# Nanobody recognition of a bacterial phosphoenolpyruvate guanylyltransferase

Target, bacterial phosphoenolpyruvate guanylyltransferase: MTLWAIVPVKPLQRGKSRLSSILSVTERTTLNQSMLINTLKTLKSVNEIDTVLVVSRDPAALAVARDFDAKTVLEDGNPELNTALRRAAMVAIAYYANQILVMPADLPLVKVEHIKSILALSGKAPELIIAPDRRKDGTNALYINPADLIDFYYGPGSFKKHLKAAEIKGAAIQIVENEALGLDLDLPEDLQLLTEIESSVKTGITA

Starting nanobody (VHH), numbered sequentially along the chain: DVQLVESGGGLVQPGGSLRLSCAASESISSMYITAWYRQGPGEQRELVAVIDNGGFKFYADSVKGRFTISRDNAKNMVYLLMSNLRPEDTAVYYCNRGIGGPWGQGTQVTVSS

This is the structural model for those sequences.
Amino acid sequence: MTLWAIVPVKPLQRGKSRLSSILSVTERTTLNQSMLINTLKTLKSVNEIDTVLVVSRDPAALAVARDFDAKTVLEDGNPELNTALRRAAMVAIAYYANQILVMPADLPLVKVEHIKSILALSGKAPELIIAPDRRKDGTNALYINPADLIDFYYGPGSFKKHLKAAEIKGAAIQIVENEALGLDLDLPEDLQLLTEIESSVKTGITA
Amino acid sequence: DVQLVESGGGLVQPGGSLRLSCAASESISSMYITAWYRQGPGEQRELVAVIDNGGFKFYADSVKGRFTISRDNAKNMVYLLMSNLRPEDTAVYYCNRGIGGPWGQGTQVTVSS
Repeated sequence: MTLWAIVPVKPLQRGKSRLSSILSVTERTTLNQSMLINTLKTLKSVNEIDTVLVVSRDPAALAVARDFDAKTVLEDGNPELNTALRRAAMVAIAYYANQILVMPADLPLVKVEHIKSILALSGKAPELIIAPDRRKDGTNALYINPADLIDFYYGPGSFKKHLKAAEIKGAAIQIVENEALGLDLDLPEDLQLLTEIESSVKTGITA
Repeated sequence: DVQLVESGGGLVQPGGSLRLSCAASESISSMYITAWYRQGPGEQRELVAVIDNGGFKFYADSVKGRFTISRDNAKNMVYLLMSNLRPEDTAVYYCNRGIGGPWGQGTQVTVSS
């Protein structure tokens, strides 16, 4: 059984536009590259993942991916996220992926243990394992088995849309919630929350 | 299950062109993907090109710029146009849906001086 991880990546210089009120273009670019590198390092450390595939229209993001021996798919034009994911999934399926893990590059707290916690829940197809954002509105990590189980519905309300799509397919559904899988960095408040979490960890909480 | 039947292979000189056809027994518009693979002498089967049901295409690095995959939904056909052929392209070519399903007989392409 062959598991592929798919990482969709926006152009490094243009991502996180909703942080533009508090971060410069240079700061956002550095942040995006750092999160991509951390995501790639994390995924490559998970033995259960046979291949990491990065999909992006940004050649610079794909160059980073190739430094980590990830496969790459270059998007033409300006595709929306679900179109990019569909295209990446078709490549994975054509290379005989049996399962897909979609992992966004904007989860700054994710470590190997969090990804393994998703994979430890895997059983028999058809199945879906989903980690929502902390508001339970969107979807962060998404594991599907088989690889063509559902289409992707990332965006507002996607958590319920993915659940409904899995139900229609008769799939077993499991939800994983924790701080690391729930915190995607998109809004200024997300950065503030991340800063508060990191400050708590750094002070060596004695409570 | 869906039957996919390959045709159009043959003997061609280096630099030549050839168009392979993949005929489907069911509507190709309902297939998530259709892909071409090839297997050279003593080699593992490898992906050549993919087309999805929306017309998006993907090519292996070894054939980018030389091969074109296309589909005709009305005829239930997927094509592989191969240009600037080289001896290294010699293989049996197969079309398949990617996940599951049996391999067909394939169509032999031989590129030889």

Every structure and every statement about binding here is a computed prediction, not a measurement.

1. F56W + I99Y. In the binder's CDR2, Phe56 rests against target Arg87 and Met90; in CDR3, Ile99 meets target Ile93 and Asp148. The pair outperforms the starting design in silico and becomes the reference for the next step. Trp56 keeps the same partners. Tyr99 forms a main-chain hydrogen bond with target Ile93, contacts Ile93, Ala97 and Asn98, and hydrogen-bonds to Asp148. A ring with a polar tip plausibly suits this mixed surface, although neither substitution is tested alone.

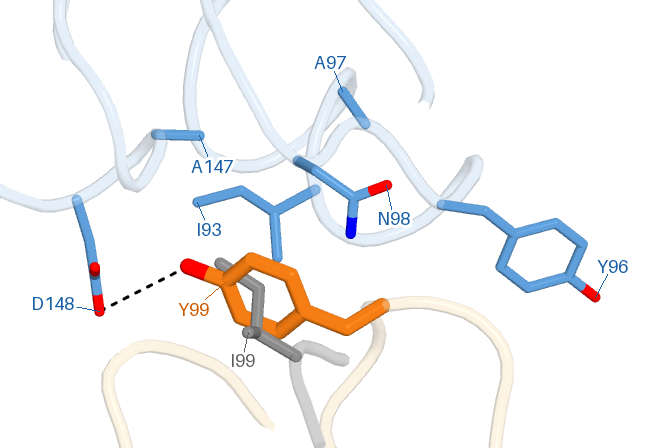
I99Y beside target Ile93, Ala97, Asn98 and Asp148, with the old side chain gray, the new one orange and target residues blue. Throughout, dashed lines are the polar contacts of just the one model drawn; the text follows the consensus of the predictions, so the two can differ.

2. A35Y + W56E. Binder Ala35, in CDR1, has no consistent target contact, while Trp56 covers target Arg87 and Met90. The change is predicted to destabilize the complex severely and is discarded. No reliable binding geometry emerges. Glutamate might seem a match for arginine, but it gives up nonpolar surface, and a tyrosine at 35 may crowd the binder itself.

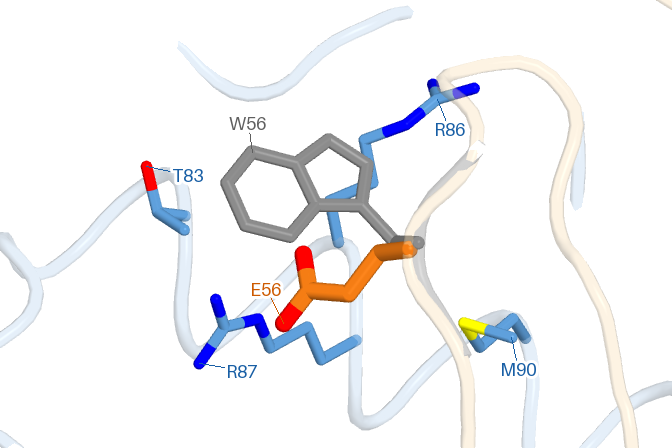
W56E, overlaid on the reference pose, near target Arg86, Arg87 and Met90.

3. I51L. Ile51, in the binder's CDR2, only grazes target Met90. The isomer underperforms in silico, so isoleucine stays. Leu51 makes no persistent target contact, binder Tyr32 and Ile33 both lose target Ile93, and Ile33 also loses Ala94. Position 51 therefore seems to act indirectly, perhaps by supporting the neighboring CDR1.

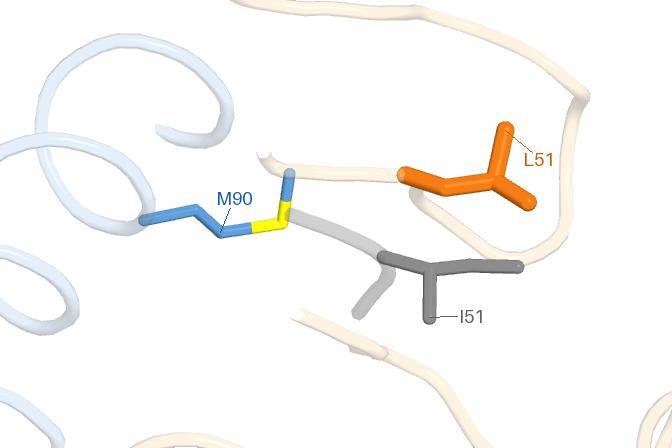
I51L near target Met90.

4. I51W + G98F. Both binder residues lie at the margin of the interface, Ile51 near target Met90 and CDR3 Gly98 near target Ile93. This variant underperforms heavily in silico and is dropped. The prediction cannot place it with confidence. Light contact need not mean spare room, and either large ring may distort its loop.

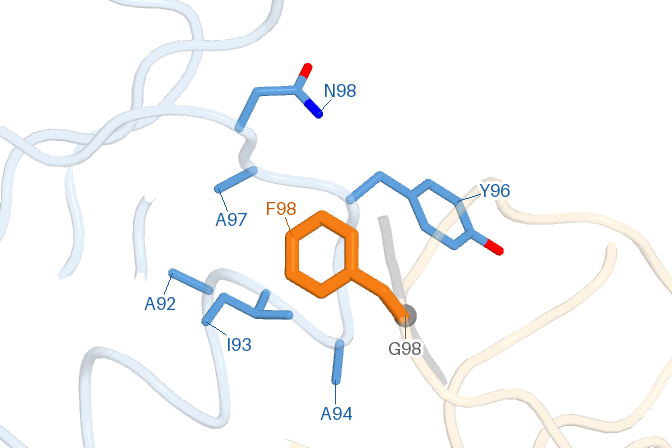
G98F, overlaid on the reference pose, near target Ile93, Ala94 and Tyr96.

5. V50W + D52E. In CDR2, binder Val50 sits against target Ala94, and Asp52 touches Met90 while forming a salt bridge with Arg86. A large destabilization is predicted, and the reference stands. The variant finds no dependable pose. Tryptophan may be too bulky for the close approach to Ala94, and glutamate, though equally charged, may misplace the carboxylate.

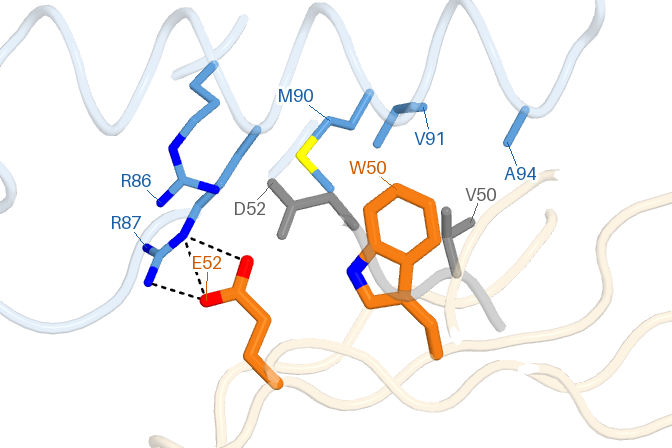
V50W + D52E near target Arg86, Met90 and Ala94.

6. Y32K. Tyr32, in the binder's CDR1, spans target Arg86, Met90, Ile93 and Asp148. The substitution leaves predicted stability essentially unchanged and is not adopted. Lys32 engages only Asp148, through a salt bridge and a hydrogen bond to its backbone, while binder Asn53 loses its hydrogen bond to target Arg86. The new charge pair apparently just offsets what is surrendered.

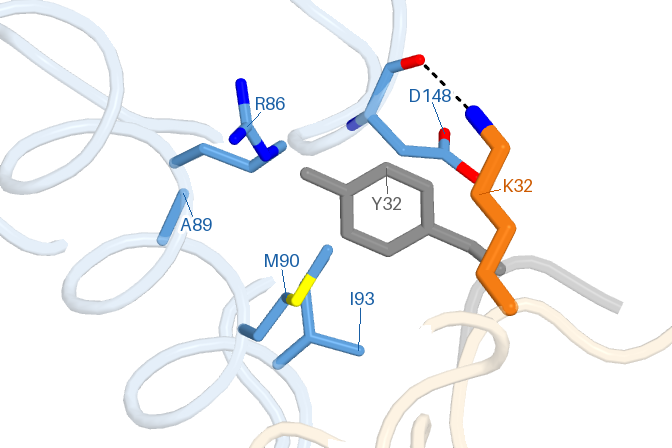
Y32K among target Arg86, Met90, Ile93 and Asp148.

7. Y99L + G100F. Binder Tyr99 holds target Ile93, Ala97, Asn98 and Asp148, whereas Gly100 merely brushes target Tyr96. In silico the pair underperforms by a wide margin, and it is rejected. Leu99 meets Tyr96 but loses the tyrosine's hydrogen bonds, and Phe100 scarcely reaches Asp148. Binder Ile33 and Val50 also leave target Ala94, and Asn53 releases Arg86. Added hydrophobicity seems a poor substitute for a well-anchored CDR3.

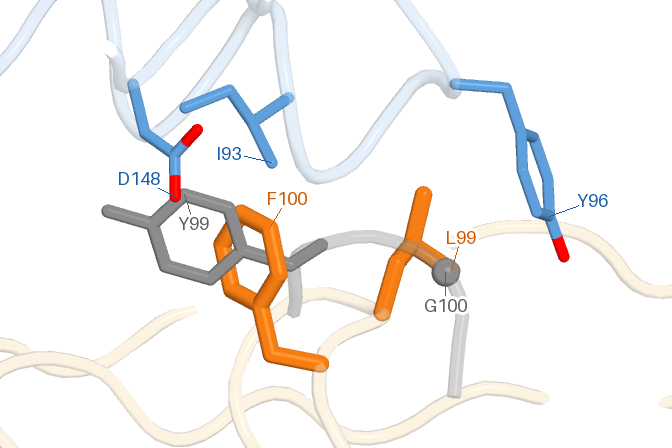
Y99L + G100F near target Ile93, Tyr96 and Asp148, with the old binder overlaid on the new pose.

8. Y32W + I33E. Binder Tyr32 touches target Arg86, Met90, Ile93 and Asp148, and its CDR1 neighbor Ile33 lies across Met90, Ile93 and Ala94. The substitutions are predicted to destabilize the complex and are not kept. The pose shifts, leaving Trp32 against Arg86 and Glu33 touching Met90 and salt-bridged to Arg86. Binder Asp52 switches from target Arg86 to Arg87, and Trp56 bonds to the backbone of target Leu74, but the Val50 contact with Ala94 and the Asn53 bond to Arg86 disappear. The new polar links probably cannot repay the uncovering of the hydrophobic helix face.

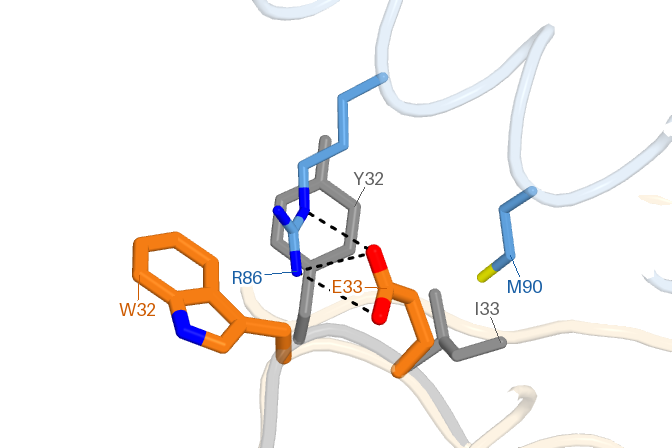
Y32W + I33E near target Arg86 and Met90, with the old binder overlaid on the new pose.

9. I51W + D52W. Binder Ile51 has marginal contact with target Met90, and Asp52 touches that methionine and pairs with Arg86. The double tryptophan is predicted to be strongly destabilizing, so both original residues remain. No credible pose is obtained. Loss of the salt bridge and crowding within CDR2 are both plausible causes.

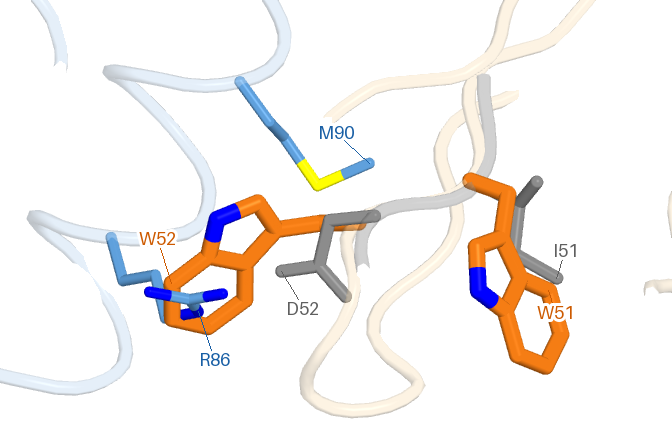
I51W + D52W, overlaid on the reference pose, near target Arg86 and Met90.

10. Y32R + F58L. Binder Tyr32 extends from target Arg86 across Met90 and Ile93 to Asp148, while CDR2 Phe58 lies against target Val73 and Val91. The variant performs on a par with the reference in silico and does not replace it. Arg32 retains Met90 and Asp148, bonds to the Asp148 backbone and forms a salt bridge with target Asp151, but approaches the like charge of Arg86. Leu58 only skims Val91. Gains and losses may cancel, and position 32 again tolerates a cation.

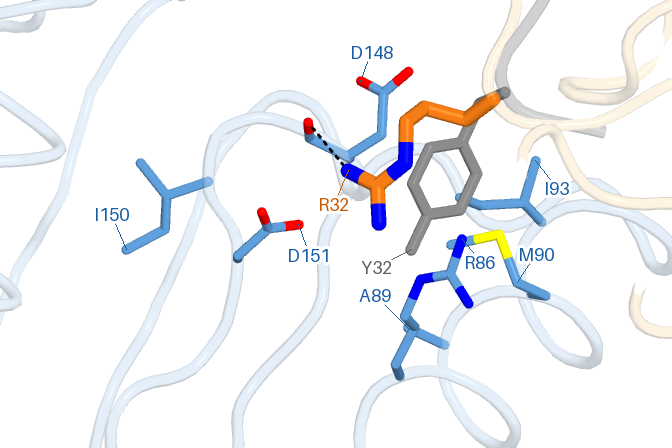
Y32R among target Arg86, Met90, Asp148 and Asp151.

11. Y99K + G100S. Binder Tyr99 hydrogen-bonds to target Ile93 and Asp148 and contacts Ala97 and Asn98; Gly100 lightly touches target Tyr96. The pair underperforms in silico and is set aside. Both new residues merely graze Tyr96, and binder Tyr32 loses target Arg86. Lys99 forms no salt bridge with Asp148, suggesting that complementary charge is of little use without suitable geometry.

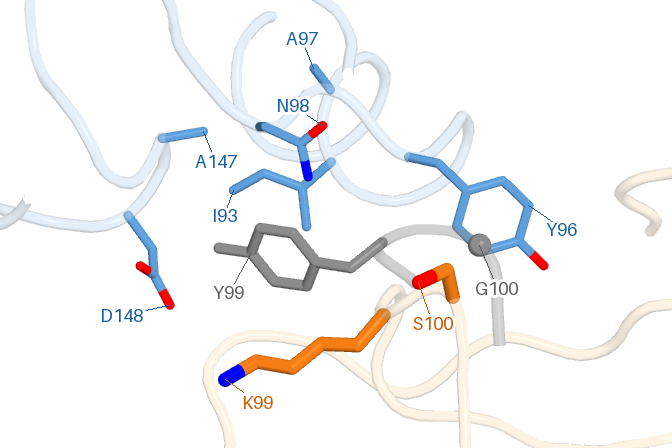
Y99K + G100S near target Ile93, Tyr96 and Asp148.

12. G98D + Y99F. Binder Gly98 is at the edge of target Ile93, and Tyr99 bonds to both Ile93 and Asp148. The prediction is a marked destabilization, and the reference is retained. The binder adopts a different pose, with Phe99 against target Leu23, Glu27, Thr30 and Leu31, and Asp98 against Leu194, near the like-charged Glu198. Removing the hydroxyl while adding an acid near target Asp148 may disfavor the original site.

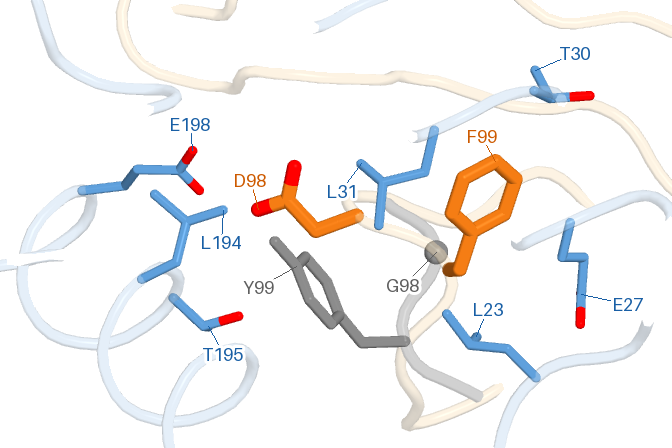
G98D + Y99F near target Leu23, Leu31, Leu194 and Glu198, with the old binder overlaid on the new pose.

13. V50T + K57F. In CDR2, binder Val50 abuts target Ala94, and Lys57 has no regular partner on the target. The variant falls far short of the reference in silico and goes no further. Thr50 keeps only a faint contact with Ala94, Phe57 finds none, and binder Tyr99 loses its main-chain bond to target Ile93. Threonine resembles valine in shape, so its polarity may be the liability, although Phe57 could contribute.

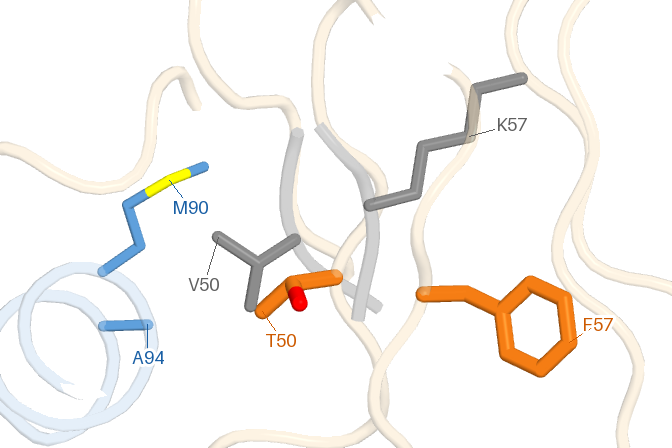
V50T + K57F near target Met90 and Ala94.

14. G98Y. Binder Gly98 makes only glancing contact with target Ile93. Tyrosine here is predicted to destabilize the complex, and glycine stays. Tyr98 does reach Ile93, and binder Tyr99 gains target Tyr96, but Tyr32 and Ile33 lose Ile93, and Ile33 loses Ala94. The ring appears to displace CDR1 from the helix.

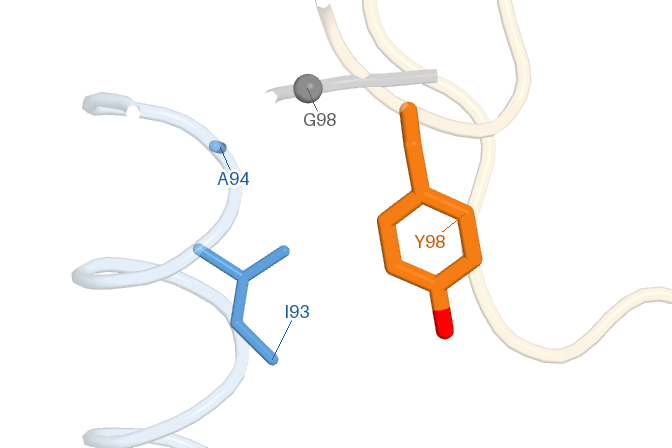
G98Y beside target Ile93 and Ala94.

15. V50W + Y99N. Binder Val50 meets target Ala94, while Tyr99 engages target Ile93, Ala97, Asn98 and Asp148. This combination underperforms drastically in silico and is abandoned. As with Trp50 in step 5, the pose is unresolved. Excess bulk at 50 is a likely shared cause, and asparagine may be too short to replace Tyr99.

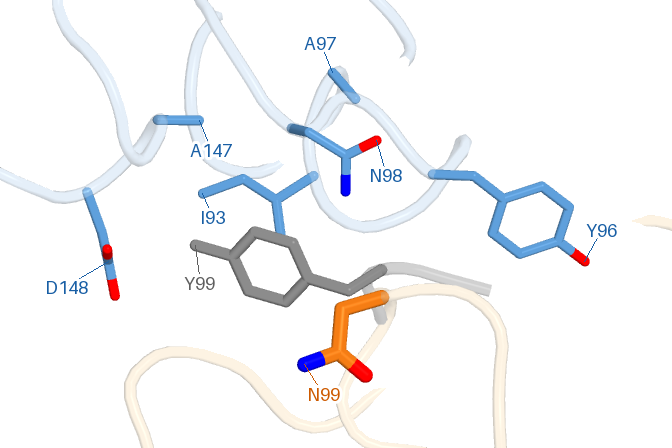
Y99N, overlaid on the reference pose, near target Ile93, Ala97, Asn98 and Asp148.

16. F58M. The ring of binder Phe58 covers target Val73 and Val91. Methionine is predicted to destabilize the complex greatly, so the reference holds. The pose shifts, and Met58 touches Val91 and Tyr95 but not Val73. Binder Asp52 gains a salt bridge with target Arg87, while Tyr32 and Ile33 lose Ile93, and Ile33 loses Ala94. A flexible chain may fix the binder's orientation poorly, though the contacts do not explain why leucine is tolerated alongside Arg32 in step 10.

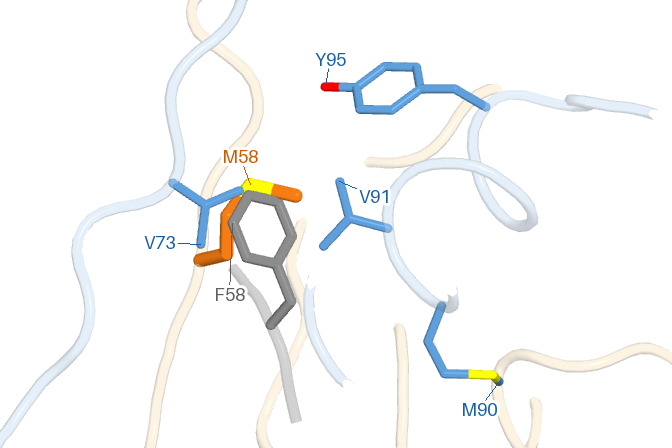
F58M among target Val73, Val91 and Tyr95.

17. F58Y + G98N. Binder Phe58 contacts target Val73 and Val91, and Gly98 lies just within reach of target Ile93. Together the substitutions are predicted to stabilize the complex, and this design becomes the reference. Tyr58 keeps both valines and adds contact and a hydrogen bond with target Tyr95. Binder Asn98 has no steady partner, Tyr32 loses target Arg86 and Ile93, and Ile33 loses Ile93. Preserving the ring while adding a hydroxyl may explain the gain, but the two effects are not separated.

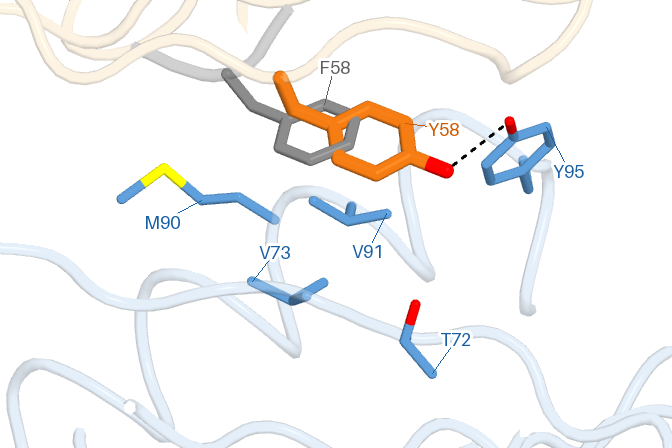
F58Y among target Val73, Val91 and Tyr95.

18. W56L. In the new reference, binder Trp56 lies against target Val73, Arg87 and Val91. Leucine outperforms it in silico and is carried forward. The pose shifts, seating Leu56 along target Thr83, Arg86, Arg87 and Met90. Binder Tyr32 and Ile33 regain Ile93, and Tyr32 gains Asp148, although Tyr58 gives up both its contact and its bond with Tyr95. The smaller hydrophobe probably lets CDR1 settle back onto the helix.

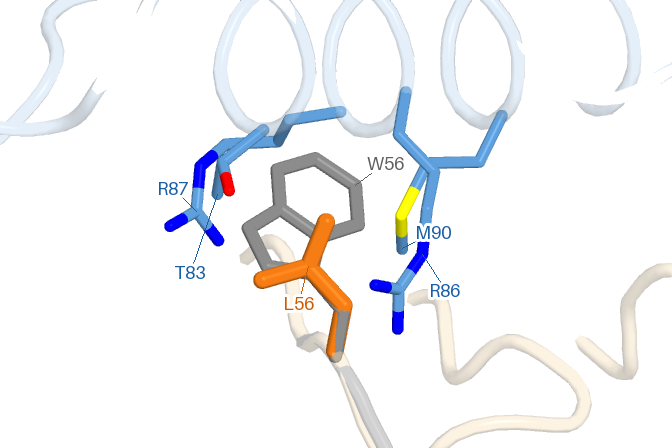
W56L along target Thr83, Arg86, Arg87 and Met90, with the old binder overlaid on the new pose.

The best design overall carries F56L + F58Y + G98N + I99Y. It far outperforms the starting nanobody in silico, and its interface is predicted with confidence.

Final sequence: DVQLVESGGGLVQPGGSLRLSCAASESISSMYITAWYRQGPGEQRELVAVIDNGGLKYYADSVKGRFTISRDNAKNMVYLLMSNLRPEDTAVYYCNRNYGGPWGQGTQVTVSS

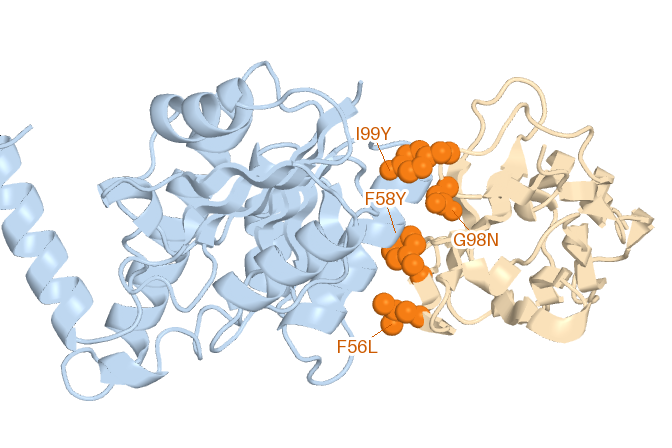
The final complex, with the target pale blue, the binder pale orange and side chains that differ from the start shown as orange spheres.

The predictions favor a binder that covers the target's hydrophobic helix face at Met90, Ile93 and Ala94 with compact nonpolar side chains, here Ile33 and Val50, apparently supported by Ile51. Binder Leu56 extends this cover toward target Thr83, and the Tyr58 ring covers target Val73 and Val91. In the unaltered framework, Tyr37 bonds to the backbone of target Ala94, Leu47 meets Ala94 and Tyr95, and Tyr37 and Trp103 contact Tyr96.

At the rim, the models favor well-placed polar groups. Binder Asp52 pairs with target Arg86, the Lys57 backbone bonds to Arg87, and binder Asn98 now bonds to Asp148. Binder Tyr99 touches target Ile93 and bonds to the backbone of Ala97 and Ala147; every variant replacing it underperforms, though each carries a second substitution. Position 32 accepts tyrosine or a cation facing target Asp148.

The predictions disfavor large rings at binder positions 50, 51, 52 and 98, leucine at 51, methionine at 58, and polar replacements at 33 and 50, although several of these appear only in pairs. Above all, they favor keeping the helix face covered over gaining a new contact at its expense.